Side-chain changes in an antibody Fv directed at a DUF4325 protein

The binder, an antibody Fv, covers a mostly helical surface of a DUF4325 domain-containing protein from Alphaproteobacteria, where hydrophobic side chains lie among charged and polar ones. All structures and binding effects described here are model predictions, and experiments might show something different.

Target sequence: MVVRALDHVRQCYSSADGAVINHVLRDAFAQDSKVTLSFDGVVDIPSSFVNAALVPLLDEVSFDWLKSHLAVVDANRQIADMVRRCLGNASRTNAA

Starting design: VH: QVQLQESGPGLVKPSQTLSLTCSFSGFSFTTVFVQVGWIRQPSGKGLEWLAYIFSNGDARYNPSLKSRLTISKDTSKNQVSLKITSVTAADTAVYFCARDRHGSFDYWGQGTLVTVSS VL: DIQMTQSTSSLSASVGDRVTITCRASQRIDAFLAWYQQKPGKAVKLLIYYAFMLQSGVPSRFSGSGSGTDYTLTISSLQQEDFATYFCQQSGSRPLTFGQGTKLEIK

Structure prediction before any mutation:
């Protein structure tokens, strides 16, 4: 299943924008074991967006599980680095 | 259609163990990001979250009560159970089970009153 | 633990009024906030999740807003069936915690 971020929010800035994407991803995972999140049309994202959209998924699933079940596509280097950093930081905090 | 229903003893004596069962239908408890949990409300008071359980069997508890709580599931029966040990009058409340999605309880049971009294 | 404060325990209002109910978190909760309606003898009803998302089947006169620590539930034109107790709840951190409730009464 493919989730295009800008189909659900006007931009990927606020924690409220992130909460919408988190909702959509949770619903997508209820239907499909693998989900693709597309940042097509998105220029950059702040940590507040990622911490609301993706980090809460780690409450139930491991970072390793998420890496194998969630694909991030159409992400430039800033977006990919922000996603990796926020998920990596949250995963280390949970493991510690 | 999602439905949840609590069943419990009605009356429990102090120091005994309170056992509650939530029976549900209308959704699959086999996918990620769906939890079933328990919330209680003492008469005329606010709501207190007790615990929830993930479809994989992992549980999370309110730390103020964790030493006395056990939540479990029986997937074959579409049931989730809660036990509270060493009850006192402070455990008198209406007990709700509810489905948690998106960090919010989107469907609740009607609640079952449990009174702890000698 | 994140404490949720509803500073108003009761409100009086008339049918047709615009009503706001407020909720404050002791820490930032990043829009992980829900609003519930409770009436005697009825199951608790989810109105709003993620601070502003309207639950399916909830009338559009209900809306949520806020950010950081301060959140509001708005009823744009109060109806007879809206007299109830309203609770906020945060899910940004465990334990999940609820506000004390705001009872909306007929004026």
């Amino acid at each position: 299943m493919v989730v295009r971020a800008l189909d659900h929010v006007r931009q990927c800035y606020s924690s409220a924008d992130g909460a919408v994407i988190n909702h959509v991803l949770r619903d997508a995972f209820a239907q499909d074991s693998k989900v693709t999140l597309s940042f097509d049309g998105v220029v950059d994202i702040p940590s507040s967006f990622v911490n609301a959209a993706l980090v809460p998924l780690l409450d139930e699933v491991s970072f390793d599980w998420l890496k194998s079940h969630l694909a991030v596509v159409d992400a430039n280097r800033q977006i990919a680095d922000m996603v990796r950093r926020c998920l990596g930081n949250a995963s280390r905090t949970n493991a510690a | 259609q999602v439905q949840l229903q609590e069943s419990g003893p009605g009356l429990v004596k102090p120091s005994q163990t309170l056992s509650l069962t939530c029976s549900f239908s209308g959704f699959s408890f086999t996918t990620v990001f769906v939890q079933v949990g328990w919330i209680r409300q003492p008469s005329g008071k606010g709501l207190e979250w007790l615990a929830y359980i993930f479809s994989n069997g992992d549980a999370r508890y309110n730390p103020s009560l964790k030493s006395r709580l056990t939540i479990s599931k029986d997937t074959s029966k579409n049931q989730v159970s809660l036990k509270i040990t060493s009850v006192t009058a402070a455990d008198t409340a209406v007990y709700f089970c509810a489905r948690d999605r998106h960090g919010s309880f989107d469907y609740w049971g009607q609640g079952t009153l449990v009174t702890v009294s000698s | 633990d994140i404490q949720m404060t509803q500073s108003t325990s009761s409100l009086s209002a008339s049918v047709g009024d615009r009503v706001t109910i407020t909720c404050r978190a002791s820490q930032r909760i990043d829009a992980f906030l829900a609003w519930y309606q409770q009436k005697p003898g009825k199951a608790v009803k989810l109105l709003i999740y993620y601070a502003f998302m309207l639950q399916s089947g909830v009338p559009s006169r209900f809306s949520g807003s806020g950010s950081g620590t301060d959140y509001t539930l708005t009823i744009s034109s109060l109806q007879q069936e809206d007299f109830a107790t309203y609770f906020c709840q945060q899910s940004g951190s465990r334990p999940l915690t609820f506000g004390q409730g705001t009872k909306l009464e007929i004026k």

Residues are numbered sequentially along each chain, not by an antibody scheme. At the start, the heavy chain meets the target around H23 to F29 and L57 to W65, while the light chain lies along S15 to H23 and reaches A52, P56 and D59.

The first variant changes G to L at heavy-chain position 103, in CDR-H3, where glycine makes no lasting contact with the target. It ranks higher than the start and becomes the working design. L103 rests against target R26, and light-chain M53 gains contact with target H23. Leucine probably supplies a nonpolar surface for the long aliphatic stem of the arginine.

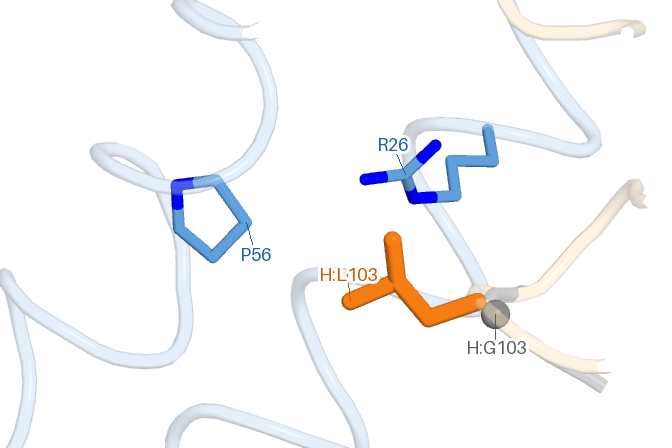
G to L at heavy-chain position 103 near target R26 and P56, with the old side chain gray, the new one orange and target residues blue. In every panel, a dashed line is a polar contact in that particular model; the text goes by what most predictions agree on, which may be fewer bonds.

Two light-chain changes come together: F to L at position 32 in CDR-L1, which lies against target A52 and P56, and M to F at position 53 in CDR-L2, which touches target H23. The variant ranks far lower than the working design and is dropped. The model cannot place it reliably on the target. Losing the ring against the proline may be responsible, but this pair alone cannot show that.

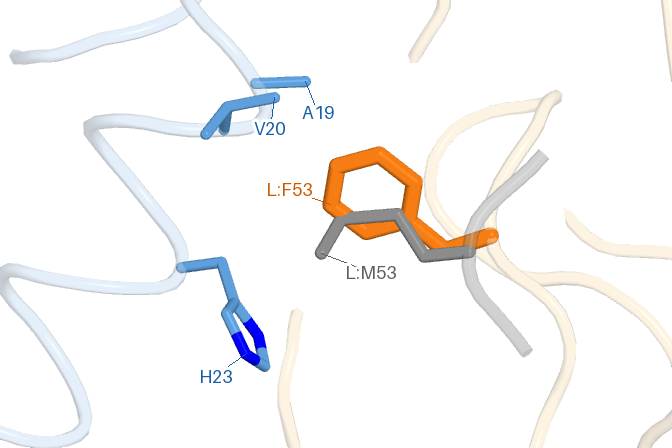
M to F at light-chain position 53, with target A19, V20 and H23.

Light-chain A31 and G92 have no stable target contacts in the working design. Changing A to F at position 31 and G to L at position 92 is predicted to impair binding, and neither is kept. F31 reaches target S15, while L92 finds no partner. The added bulk may disturb the loops more than the new contact repays.

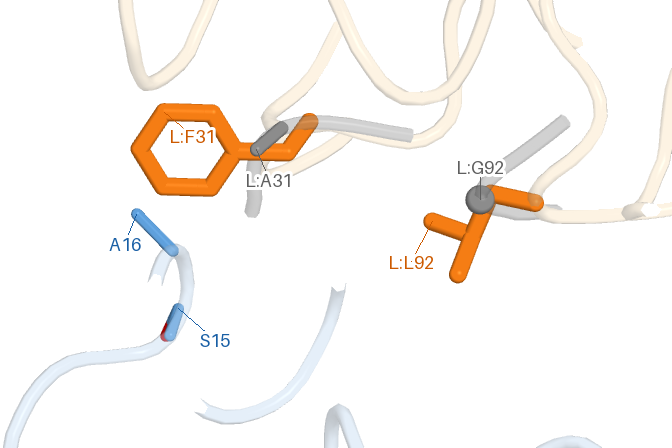
A to F at light-chain position 31 and G to L at 92, with target S15 and A16.

In CDR-H2, a change of F to Y at heavy-chain position 54 alters a ring that sits against target D59 and E60. This variant is far less likely to bind, by the model, so phenylalanine stays. No dependable bound arrangement emerges. The added hydroxyl may lack room or be costly to bury, though there are no contacts to confirm this.

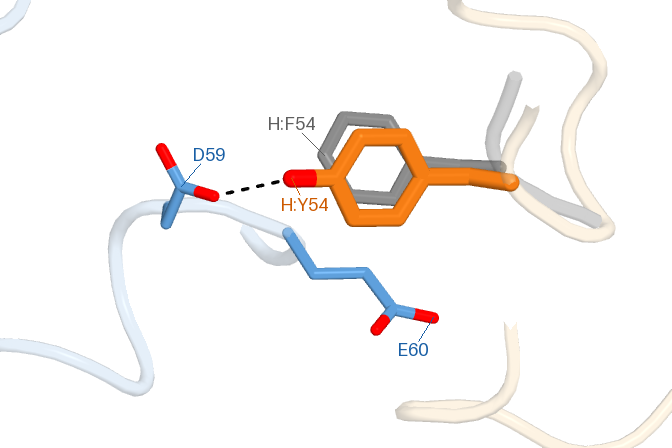
F to Y at heavy-chain position 54, with target D59 and E60.

The next variant changes D to S at light-chain position 30, which grazes target S15, and M to V at light-chain position 53, which contacts target H23. It underperforms in silico and is set aside. S30 still only grazes the target serine, and V53 loses the histidine. Valine may be too short, although the two effects are not separated.

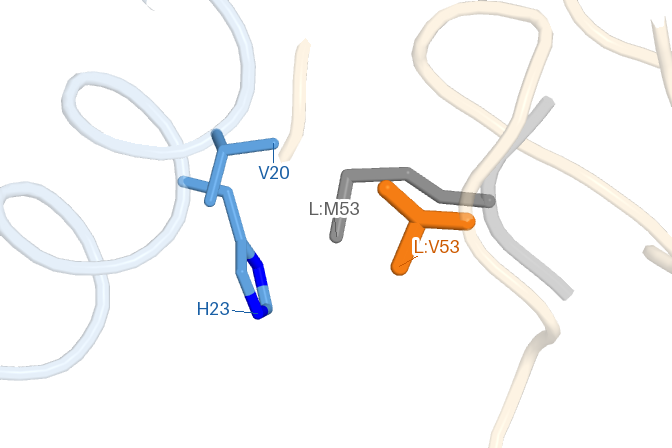
M to V at light-chain position 53, with target V20 and H23.

M to F at light-chain position 53 now comes alone, replacing the methionine beside target H23. The ranking is about the same, and methionine is retained. F53 touches target V20 and H23, so a ring appears to be an adequate substitute here. By inference, the earlier large loss comes from leucine at light-chain position 32, alone or in combination.

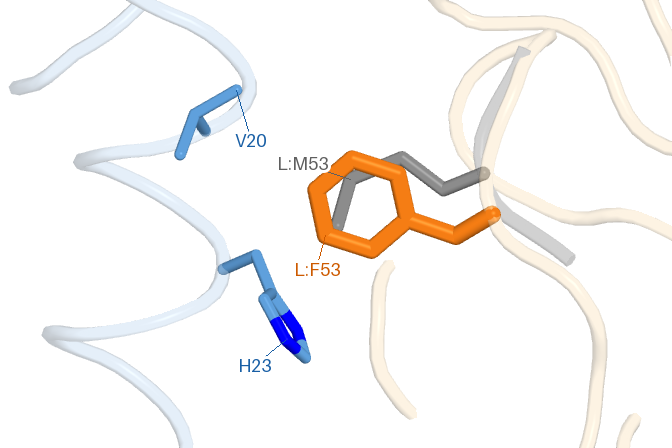
M to F at light-chain position 53, with target V20 and H23.

Heavy-chain F33, in CDR-H1, nestles among target R26, F29, L57, E60 and V61, and its backbone hydrogen-bonds to E60. With F to M at position 33, the design ranks far lower, and the change is discarded. The resulting complex is too uncertain to interpret. A flexible methionine probably cannot fill this largely hydrophobic pocket as a flat ring does.

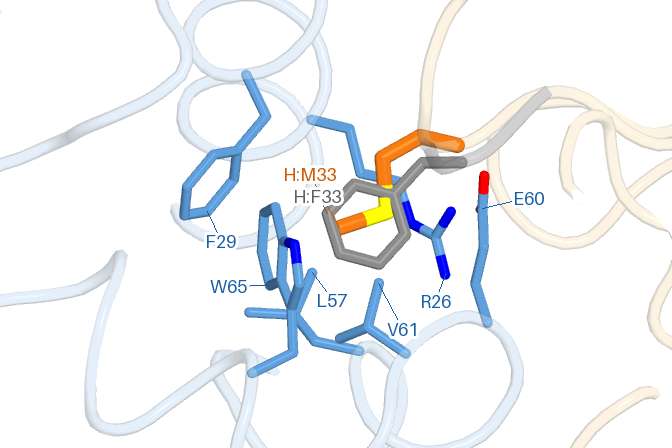
F to M at heavy-chain position 33, with target R26, F29, L57, E60, V61 and W65.

Q to N at heavy-chain position 35 shortens an amide side chain that only brushes target E60. The change is predicted to improve binding and is carried forward. N35 hydrogen-bonds to E60, suggesting that the shorter amide is better placed for the carboxylate. Elsewhere in the heavy chain, F33 loses its backbone bond to E60, Y52 and F54 lose their contacts with target D59, and D100 now lies near the like charge of E60.

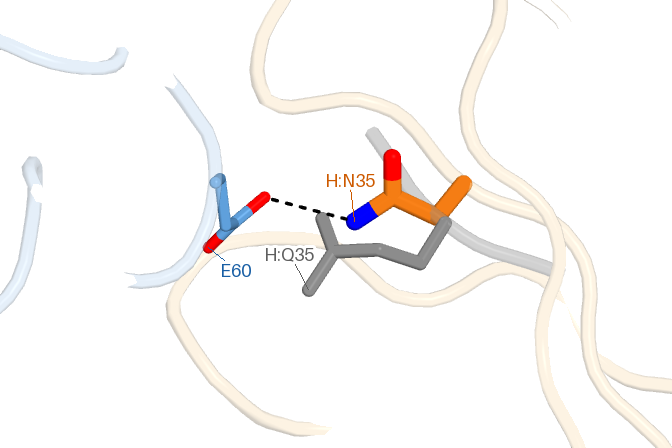
Q to N at heavy-chain position 35, with target E60.

Another heavy-chain variant combines V to I at position 34, which has no regular target contact, with D to Y at position 100, the aspartate near target E60. It outperforms the working design in silico, and both changes are adopted. I34 stays off the target and Y100 just grazes E60. Heavy-chain T31, V32 and F33 gain contacts with target A30, F29 and W65, respectively, while heavy-chain H102 loses a hydrogen bond to target H23 and its packing against D27. Relief of charge repulsion is a plausible reason, but the isoleucine may also contribute by adjusting CDR-H1.

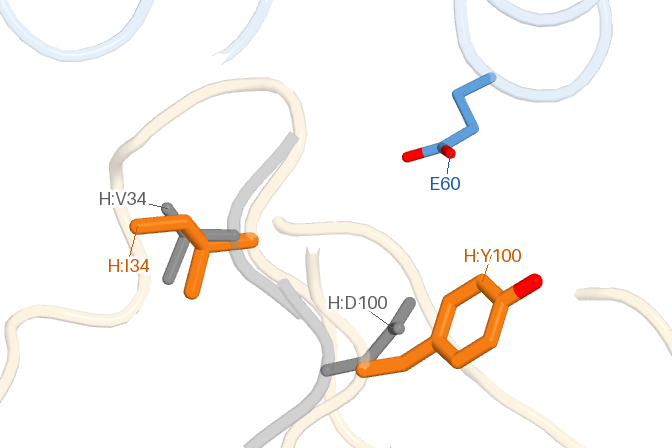
D to Y at heavy-chain position 100 and V to I at 34, with target E60.

V to W at heavy-chain position 32, which contacts target F29 and W65, is paired with M to T at light-chain position 53, now against target V20 and H23. Predicted binding is greatly impaired, and the pair is rejected. W32 keeps target W65 but trades F29 for V61. T53 makes no persistent contact, and light-chain F52 loses target V20. Either an oversized ring or a short polar replacement for methionine could be responsible.

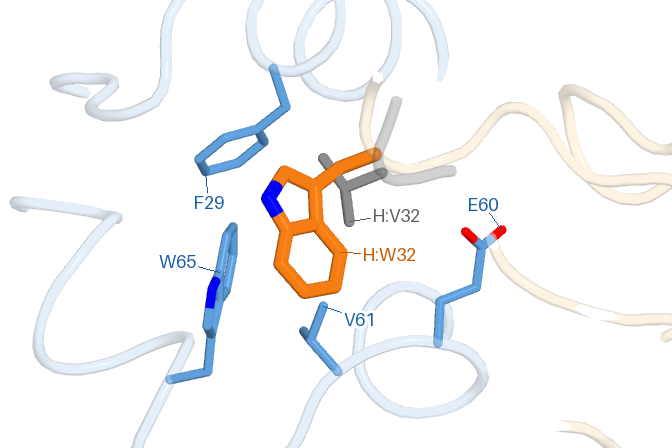
V to W at heavy-chain position 32, with target F29, E60, V61 and W65.

In the light-chain framework, Y to K at position 49 replaces a ring that leans on target H23. This variant is more likely to bind, by the model, and becomes the working design. K49 both lies against H23 and hydrogen-bonds to it. Within the light chain, Y50 gains packing with target N22, and F52 and M53 with A19, while D30 loses target S15 and R94 loses its salt bridge to target D59. The slender lysine may let CDR-L2 settle closer to the helix.

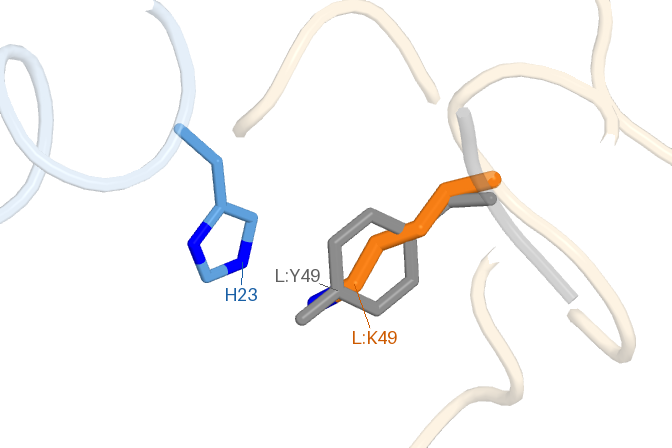
Y to K at light-chain position 49, with target H23.

F to L at heavy-chain position 54, beside target E60, comes with K to Y at light-chain position 49, removing the lysine bonded to target H23. The variant ranks lower and is not kept. L54 still contacts E60, and Y49 still touches and bonds to H23, but CDR-L2 gives up its recent packing with target A19 and N22. The return to tyrosine could explain the decline, leaving the effect of leucine uncertain.

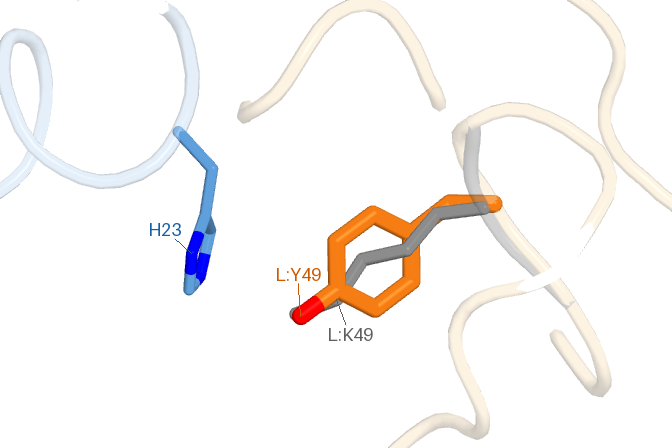
K to Y at light-chain position 49, with target H23.

Light-chain F52 covers target A16, A19 and V20. Changing F to L at position 52 leaves predicted binding essentially level, and the working design stands. L52 makes only a glancing contact with A16, which suggests that the ring's broader coverage contributes little.

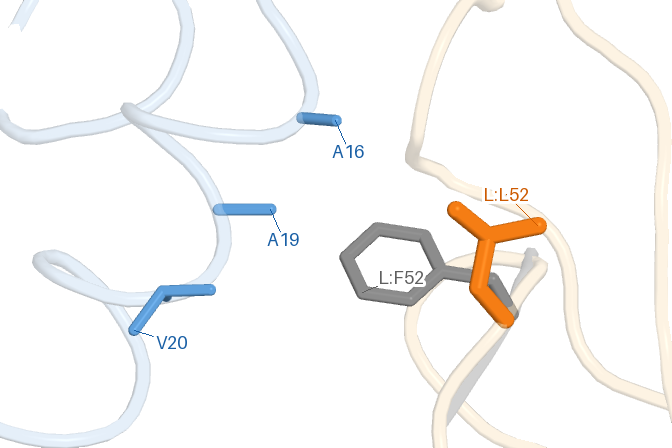
F to L at light-chain position 52, with target A16, A19 and V20.

F to I at heavy-chain position 33 replaces the ring now surrounded by target R26, F29, L57, E60, V61 and W65. The variant underperforms by a wide margin in silico and is dropped. I33 reaches only R26 and F29. Among other shifts, heavy-chain N35 loses its bond to target E60, although light-chain R94 regains the salt bridge to D59. As with methionine, hydrophobicity seems insufficient without the ring's size and shape.

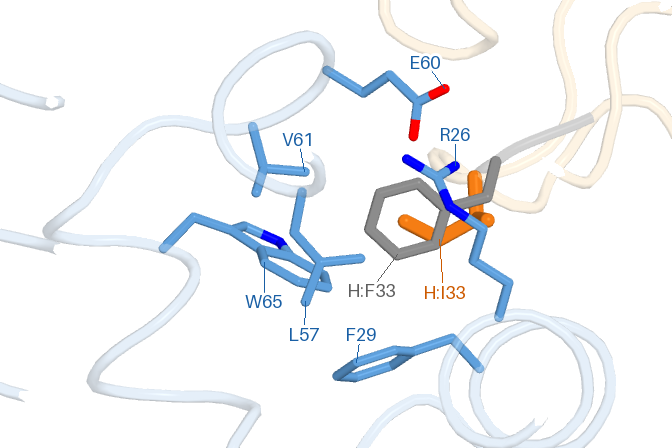
F to I at heavy-chain position 33, with target R26, F29, L57, E60, V61 and W65.

M to F at light-chain position 53 recurs, with methionine now spanning target A19, V20 and H23. This time the variant ranks lower, so methionine remains. F53 touches only V20 and H23, light-chain K49 no longer lies against H23, and light-chain F52 loses A19 and V20. A rigid ring that was tolerated earlier may fit poorly in the closer arrangement around K49.

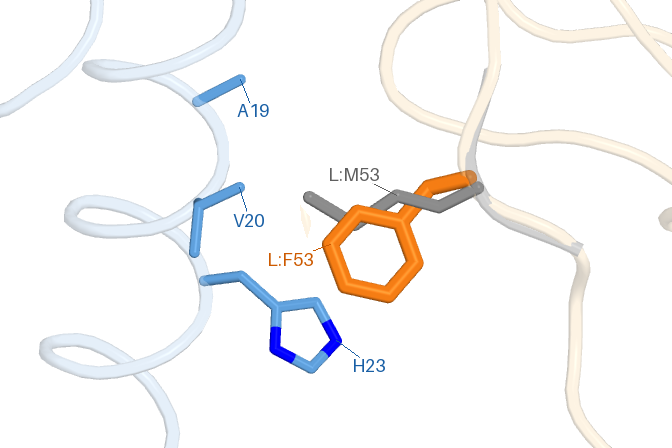
M to F at light-chain position 53, with target A19, V20 and H23.

At heavy-chain position 35, N to Y replaces the amide that hydrogen-bonds to target E60. The model makes binding far less likely, and asparagine is kept. Y35 presses against E60 without that bond. Light-chain K49 loses its packing with target H23, and light-chain R94 its hydrogen bond to the backbone of target D59. Taken with the glutamine result, this suggests that the site suits a short polar side chain.

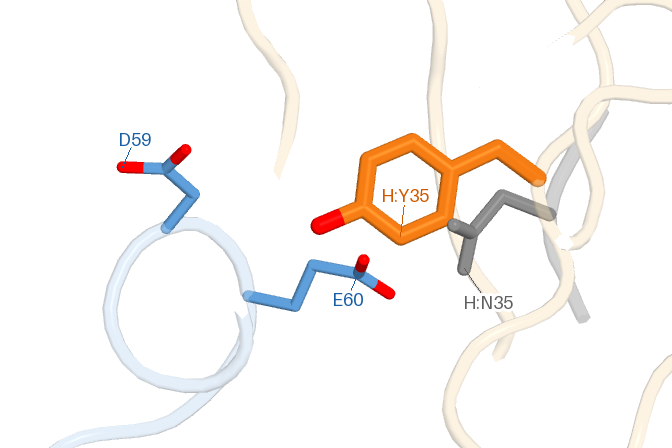
N to Y at heavy-chain position 35, with target D59 and E60.

F to H at heavy-chain position 54, which contacts target E60, is combined with K to Y at light-chain position 49, which touches and bonds to target H23. The pair is predicted to impair binding and is not adopted. Both new residues preserve those contacts. Light-chain M53 loses target A19, while polar contacts form from heavy-chain R60 and light-chain R94 to target D59, and from light-chain D30 to target S15. These gains apparently do not compensate, and the histidine's effect cannot be separated from the loss of lysine.

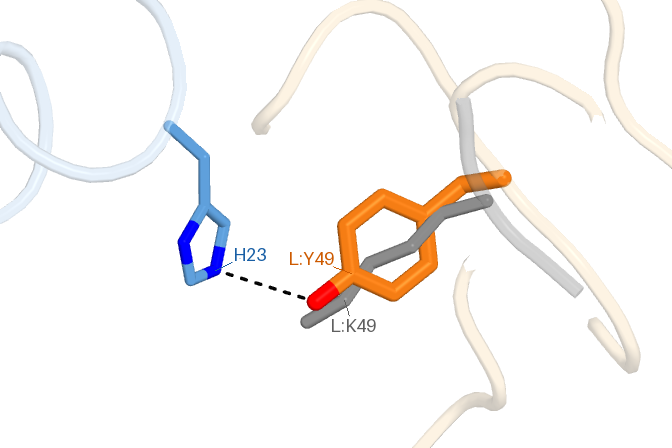
K to Y at light-chain position 49, with target H23.

The best design overall carries heavy-chain I34, N35, Y100 and L103 with light-chain K49. It ranks far higher than the start, and its interface is predicted with confidence.

Final design: VH: QVQLQESGPGLVKPSQTLSLTCSFSGFSFTTVFINVGWIRQPSGKGLEWLAYIFSNGDARYNPSLKSRLTISKDTSKNQVSLKITSVTAADTAVYFCARYRHLSFDYWGQGTLVTVSS VL: DIQMTQSTSSLSASVGDRVTITCRASQRIDAFLAWYQQKPGKAVKLLIKYAFMLQSGVPSRFSGSGSGTDYTLTISSLQQEDFATYFCQQSGSRPLTFGQGTKLEIK

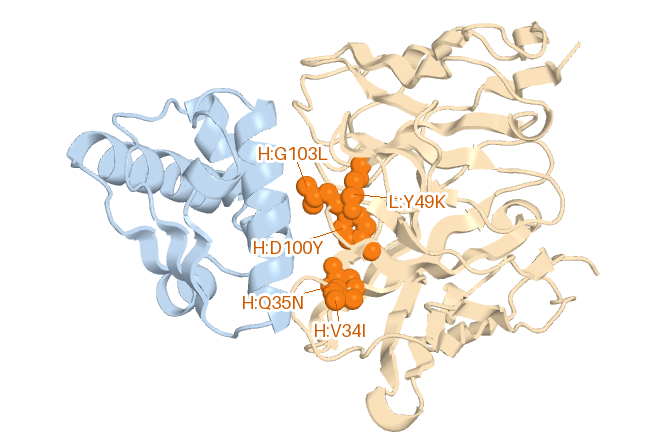
The whole final complex, with the target pale blue, the binder pale orange and side chains that differ from the start as orange spheres.

Against this target, the predictions favor phenylalanine at heavy-chain position 33, filling the pocket lined by target F29, L57, V61 and W65. Around target E60, they favor a short hydrogen-bonding amide at heavy-chain position 35, phenylalanine over tyrosine at 54, and an uncharged tyrosine at 100, the last tested only together with I34. Heavy-chain L103 provides nonpolar cover for target R26, while heavy-chain R101 and H102, never varied, engage target D27. On the light chain, the predictions favor lysine at position 49 against target H23, a flexible methionine at 53 across target A19, V20 and H23, and probably an aromatic ring at 32 against target A52 and P56. Light-chain position 52 accepts either phenylalanine or leucine.

The predictions disfavor methionine or isoleucine at heavy-chain position 33 and tyrosine at heavy-chain positions 35 and 54. Short side chains at light-chain position 53, added bulk at light-chain positions 31 and 92, and tryptophan at heavy-chain position 32 are also suspect, although each appears only in a paired change.